Engineer: The target is a YciI family protein from Streptomycetaceae: MVPYMVLMYADPAATEAMTAEERAEVFRGNDRLHEDLAGTGEMLNGAGLPLPRDATAIRLRRDGTTTADGPLTGATEQLTASYLVDCATPERALEIAGRV

The starting binder is this nanobody: QVQLQESGGGLVQPGGSLRLSCAASGSTSSINVMGWYRQAPGKQRELVAAIARSGSTEYADSVKGRFTISRDNAKNTVYLQMNSLKPEDTAVYYCTAEEFPFLYQYWGQGTQVTVSS

Predicted complex (target, then binder):
Amino acid sequence: MVPYMVLMYADPAATEAMTAEERAEVFRGNDRLHEDLAGTGEMLNGAGLPLPRDATAIRLRRDGTTTADGPLTGATEQLTASYLVDCATPERALEIAGRV
Amino acid sequence: QVQLQESGGGLVQPGGSLRLSCAASGSTSSINVMGWYRQAPGKQRELVAAIARSGSTEYADSVKGRFTISRDNAKNTVYLQMNSLKPEDTAVYYCTAEEFPFLYQYWGQGTQVTVSS
Repeated sequence: MVPYMVLMYADPAATEAMTAEERAEVFRGNDRLHEDLAGTGEMLNGAGLPLPRDATAIRLRRDGTTTADGPLTGATEQLTASYLVDCATPERALEIAGRV
Repeated sequence: QVQLQESGGGLVQPGGSLRLSCAASGSTSSINVMGWYRQAPGKQRELVAAIARSGSTEYADSVKGRFTISRDNAKNTVYLQMNSLKPEDTAVYYCTAEEFPFLYQYWGQGTQVTVSS
């Protein structure tokens, strides 16, 4: 068994635009995934991060350090959560990542 | 883990009002959407209202203009003001809290609202 970290990225604006029914469908799928991983003992940890707008960016450069409110990058997709899973093979870890 | 504590349900006459409250505790930093679903006997659970941290709201058509959802982000508490209640609003009302983007969804134990003459 080898631990893998699965990093989940999402577009905050696209996520905010979803309806309650669309969100409910995603939660039903994730509930099934969480049940499956608990049943196999593969789930070590899962953590949601605060919203990207609440992040702090710190950049170290040769000419000094800057600090800014908000996410590290201006990218559309932002890091939102992580899973830590303990898998027998890298193929199994990729299968799990494809379901999140 | 997130725990949800509901309050404010009860028995009320048609045309009356109730205010539901739900406080979230525990690991709440990733909670974005909070809201209310309801389920009447023999019916599917249905959305009543939802509100994001941004203040953006969503209502079922059957309650628009009568119900108002609000939240206090500092207290992680959501409120549902229910006015002009009808017998059709009789149900168990469940508080819910959703982690951003969709990691976990949490549910309260439910509070009974009964609208009857």

Analyst: All structures and binding outcomes here are predictions, with no measurements behind them.

Engineer: Suppose someone swaps in S56R. Is that a predicted upgrade for binding?

Analyst: No, more of a wash, so the starting design remains the current lead. In CDR2, Ser56 only grazes target Glu16. Arginine hydrogen-bonds to the backbone of Glu16 and Met18, but nearby target Arg23 may repel it enough to cancel the benefit.

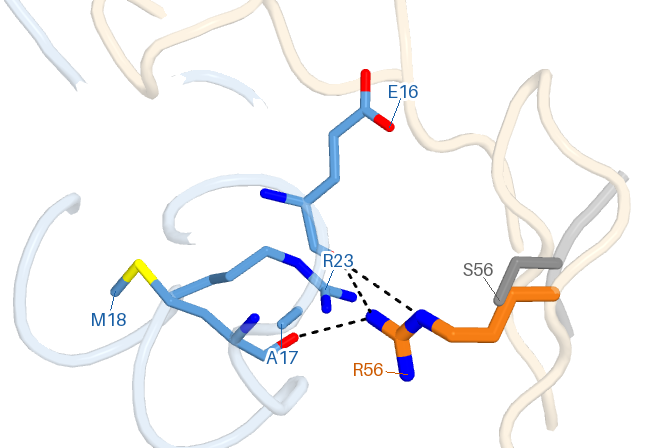
S56R beside target Glu16, Ala17, Met18 and Arg23, with the old side chain gray, the new one orange and target residues blue. Each close-up shows one of several predicted models, with close polar atoms joined by dashes; the text follows the consensus of the predictions, so the two can differ.

Engineer: What does S54R do to predicted affinity?

Analyst: Nothing meaningful, and it is not kept. This CDR2 position trades a hydrogen bond to target Glu16 for contact with the target's Arg53, which brings two positive charges together.

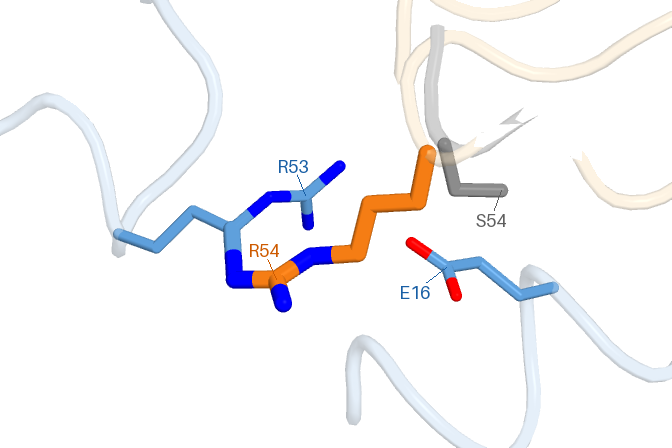
S54R with target Glu16 and Arg53.

Engineer: So if I introduce F102L, does modelled binding go down?

Analyst: No, it holds steady, and Phe102 stays. Either CDR3 residue lies against target Thr15, Met18, Arg23, Val26 and Phe27 and makes a backbone hydrogen bond to Asn30. That patch apparently accepts a hydrophobic side chain without a ring.

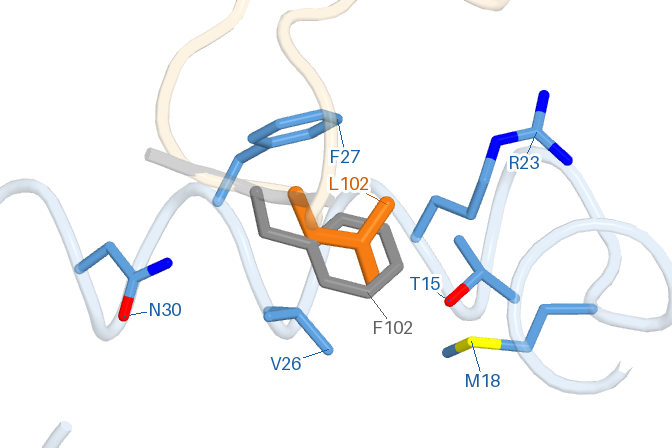
F102L among target Thr15, Met18, Arg23, Val26, Phe27 and Asn30.

Engineer: Would S54A, S56P and Y104R together be an upgrade?

Analyst: No, the prediction is a wash, and none carries forward. Ala54 gives up the hydrogen bond to target Glu16, which Pro56 merely brushes, as serine does. In CDR3, position 104 moves from target His34 to Phe27.

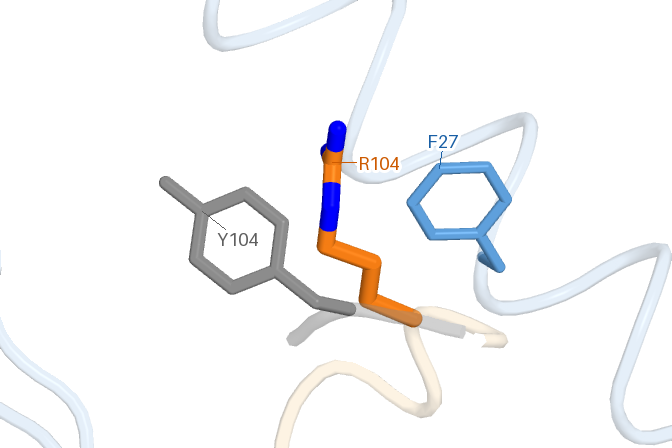
Y104R near target Phe27, with the old binder laid onto the new pose.

Engineer: What do S30K, L103F and Y104K do to computed affinity?

Analyst: They raise it, and all three enter the current lead. In CDR1, Ser30 simply touches target Gly48, whereas lysine hydrogen-bonds to its backbone and lies along Leu49 and Pro50. In CDR3, position 103 leaves target Ala47 and Tyr83 for Thr15, Met18, Arg23 and Val26, while 104 shifts from His34 to Phe27. Binder Arg53 also gains a salt bridge to target Asp54. This step alone cannot apportion the credit.

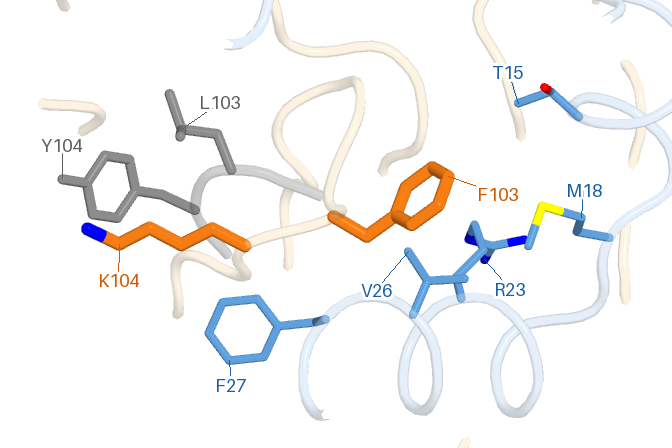
L103F and Y104K with target Thr15, Met18, Arg23, Val26 and Phe27, the old binder overlaid on the new pose.

Engineer: If I add A52R, does predicted binding drop?

Analyst: No, it goes up, and Arg52 is kept. Alanine hardly reaches target Glu16 from CDR2. Arginine rests against it and hydrogen-bonds to the backbone of Glu16 and Met18, plausibly outweighing repulsion from target Arg23. Arg56 makes similar bonds without a gain, so these contacts are only a partial explanation.

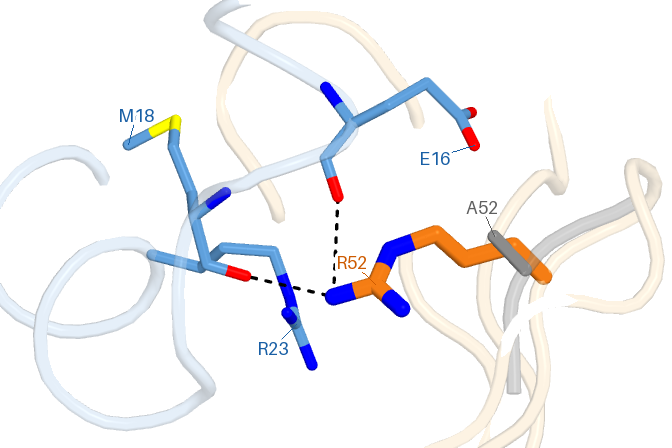
A52R with target Glu16, Met18 and Arg23.

Engineer: Suppose P101Q goes in. Is that an upgrade?

Analyst: No, a predicted downgrade, so it is dropped. Glutamine keeps this CDR3 proline's contacts with target Gly48 and Thr80 and adds a hydrogen bond to the Leu49 backbone. However, binder Lys30 loses its bond to Gly48, suggesting that the longer side chain disturbs its neighbours.

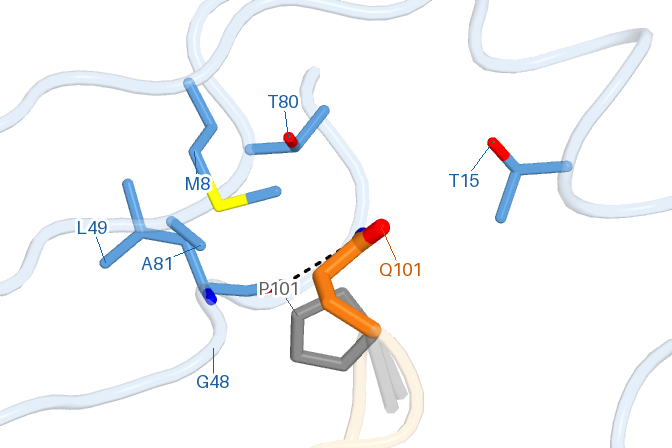
P101Q with target Gly48, Leu49, Thr80 and nearby residues.

Engineer: What does P101M do to expected affinity?

Analyst: It lowers it sharply, and the current lead stands. Methionine keeps target Thr80 but leaves Gly48 for Ala10 and Thr15, while binder Phe100 and Phe102 both lose contacts. With polar and hydrophobic replacements both faring worse, size is a likely cause.

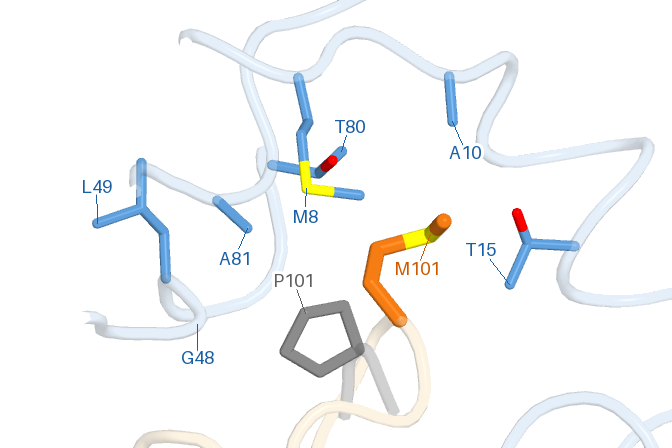
P101M with target Ala10, Thr15, Gly48, Thr80 and nearby residues.

Engineer: So with F100N, does modelled binding go down?

Analyst: Yes, steeply, so Phe100 stays. Its ring reaches from CDR3 to target Thr15, Pro50, Leu51, Pro52 and Thr80. Asparagine instead hydrogen-bonds to the backbone of Leu49 and Thr80, and the pose shifts. Those bonds seem a poor substitute for covering a largely nonpolar surface.

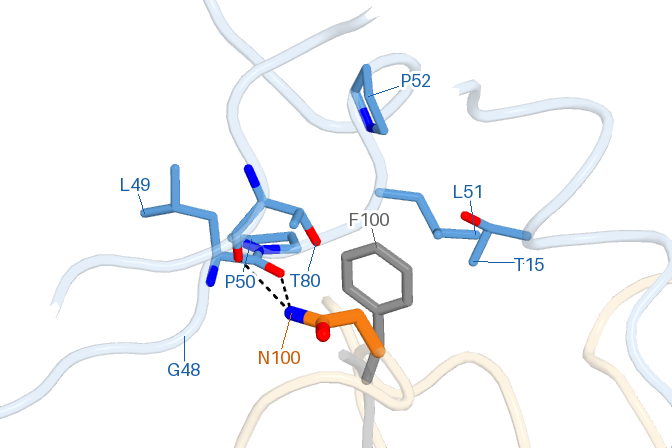
F100N with target Thr15, Gly48 through Pro52, and Thr80.

Engineer: Would going back to leucine with F103L be an upgrade?

Analyst: No, a large predicted downgrade, and Phe103 is retained. The ring nestles against target Thr15, Met18, Arg23 and Val26, while leucine only skims Phe27 and Asn30. This isolates one of the three earlier substitutions and indicates that Phe103 matters in the current lead.

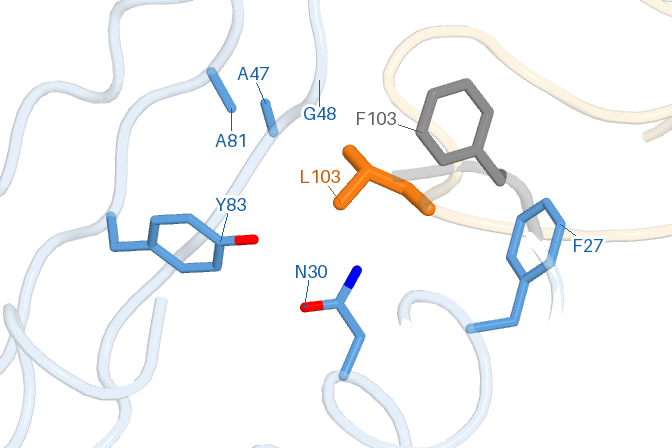
F103L with target Phe27, Asn30, Ala47, Gly48, Ala81 and Tyr83, the old binder overlaid on the new pose.

Engineer: What do K30P, S56D and F100W do to computed affinity?

Analyst: They lower it greatly, and none is kept. Pro30 touches target Pro50 and Leu51 but cannot donate lysine's hydrogen bond to Gly48. Asp56 makes no lasting contact where serine grazes target Glu16. Trp100 gains a bond to the target's Leu49 backbone but loses Pro50 and Pro52. Any of the three could contribute.

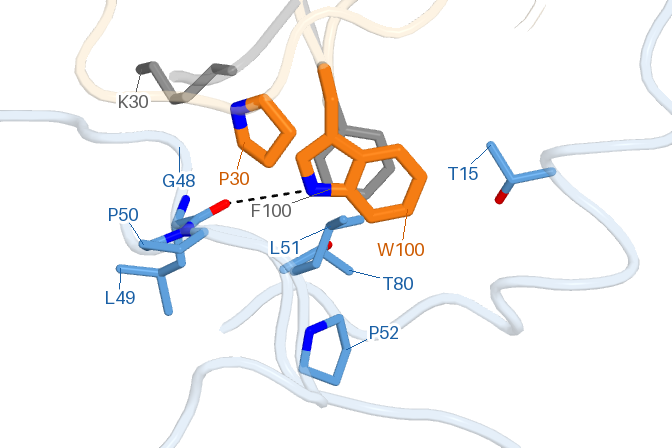
F100W and K30P with target Thr15, Gly48 through Pro52, and Thr80.

Engineer: If I introduce P101S, does predicted binding fall?

Analyst: No, it rises, and Ser101 joins the current lead. Serine keeps target Thr80 and gives up Gly48, which binder Lys30 now lies against. Binder Ser29 also picks up target Pro50. A small, more flexible residue may let the loop settle without the crowding of glutamine or methionine, though the contacts alone do not establish that.

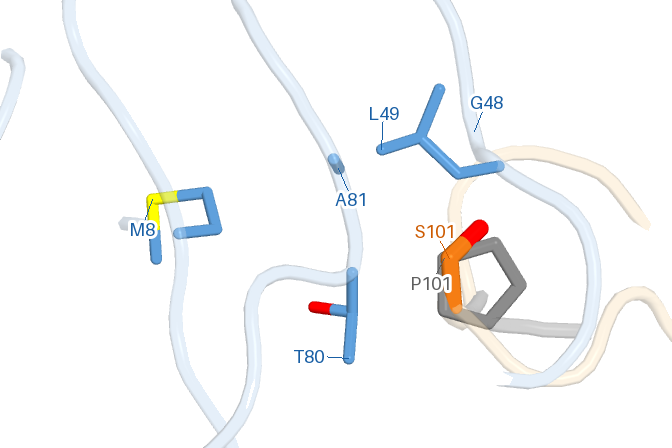
P101S with target Met8, Gly48, Leu49, Thr80 and Ala81.

Engineer: Suppose someone swaps in V33S. Is that an upgrade?

Analyst: No, it is predicted to be about even, so Val33 stays. This CDR1 position exchanges packing against target Arg23 for a hydrogen bond to it. Arginine has a hydrocarbon stem and a polar tip, which may explain why either partner serves.

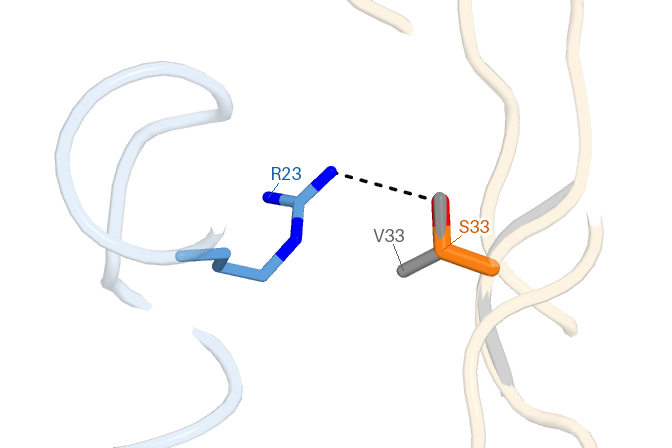
V33S beside target Arg23.

Engineer: What does S29N do to modelled affinity?

Analyst: Nothing meaningful, and the current lead is unchanged. Both small polar residues rest on target Pro50 from CDR1.

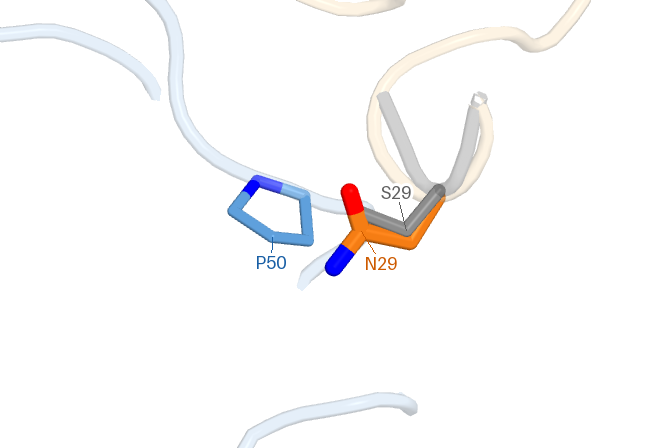
S29N beside target Pro50.

Engineer: So if I combine S29R, R52N and F103W, does expected binding go down?

Analyst: Yes, a long way, and the set is discarded. Arg29 loosens the contact with target Pro50, and Asn52 loses the bonds to the target backbone at Glu16 and Met18. In the current lead, Phe103 is now modelled against target His34, Gly46, Ala47, Gly48 and Tyr83. Tryptophan lands instead on Thr15, Met18, Arg23, Val26, Phe27 and Asn30, and the pose shifts. Its bulk may rearrange CDR3, but its effect is not isolated.

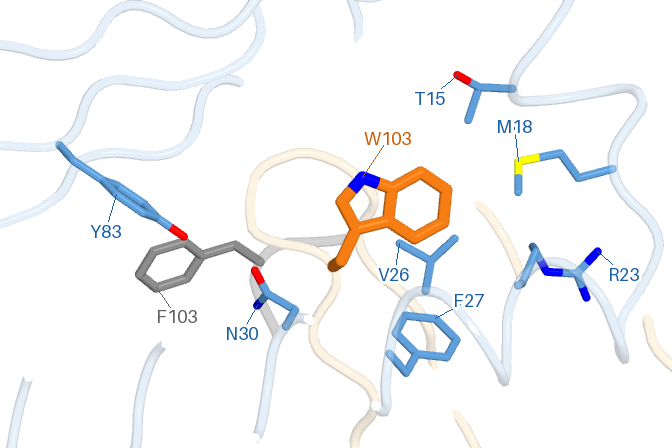
F103W with target Thr15, Met18, Arg23, Val26, Phe27, Asn30 and Tyr83.

Engineer: Would R52N alone be an upgrade?

Analyst: No, a predicted wash, so Arg52 remains. Asparagine replaces arginine's bonds to the target backbone with a hydrogen bond to Glu16, and removes the positive charge near target Arg23. The previous drop therefore probably involves S29R, F103W or the combination.

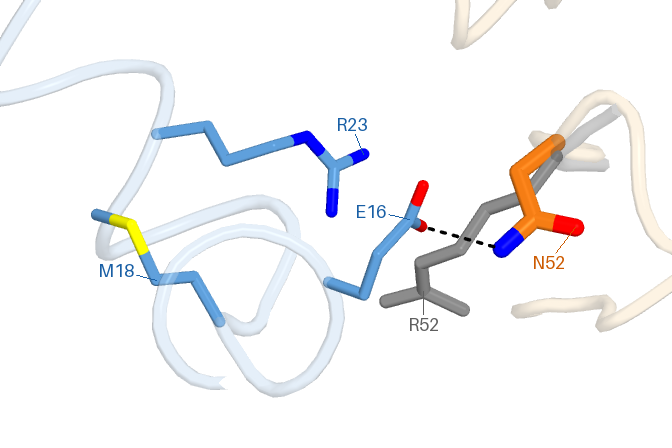
R52N with target Glu16, Met18 and Arg23.

Engineer: Which design comes out best overall?

Analyst: The one carrying S30K, A52R, P101S, L103F and Y104K. It is predicted to bind far better than the start, with a confidently modelled interface.

Its sequence is: QVQLQESGGGLVQPGGSLRLSCAASGSTSKINVMGWYRQAPGKQRELVAAIRRSGSTEYADSVKGRFTISRDNAKNTVYLQMNSLKPEDTAVYYCTAEEFSFFKQYWGQGTQVTVSS

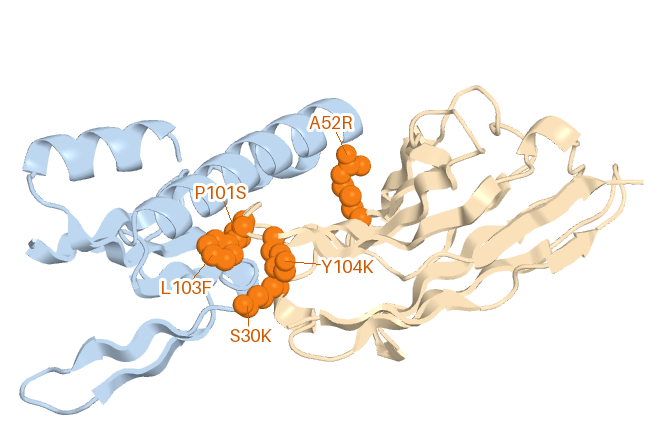
The final complex, with the target pale blue, the binder pale orange and side chains that differ from the start as orange spheres.

Engineer: What does this target want from a binder?

Analyst: The predictions favor a hydrophobic CDR3 core. Binder Phe100 covers target Pro12, Thr15, Leu51, Pro52 and Thr80. Position 102 meets the patch around target Met18, Val26 and Phe27, where leucine also serves in the starting design. Position 103 prefers phenylalanine to leucine and finishes near target His34 and Tyr83, though its placement varies between models. Position 101 does best small, with serine ahead of proline.

Around that core, they favor polar anchors: binder Lys30 bonding to target Gly48, although its share is never isolated, and arginine or asparagine at 52 reaching target Glu16. Binder Glu58 and Glu98 form salt bridges with target Arg23, as binder Arg53 does with target Asp54, but no step tests these directly.

The predictions argue against long side chains at 101, trading the ring at 100 for a small polar group, or returning 103 to leucine. Tryptophan at 100 or 103 is suspect, though seen only alongside other substitutions. An added hydrogen bond by itself is no reason to expect tighter binding.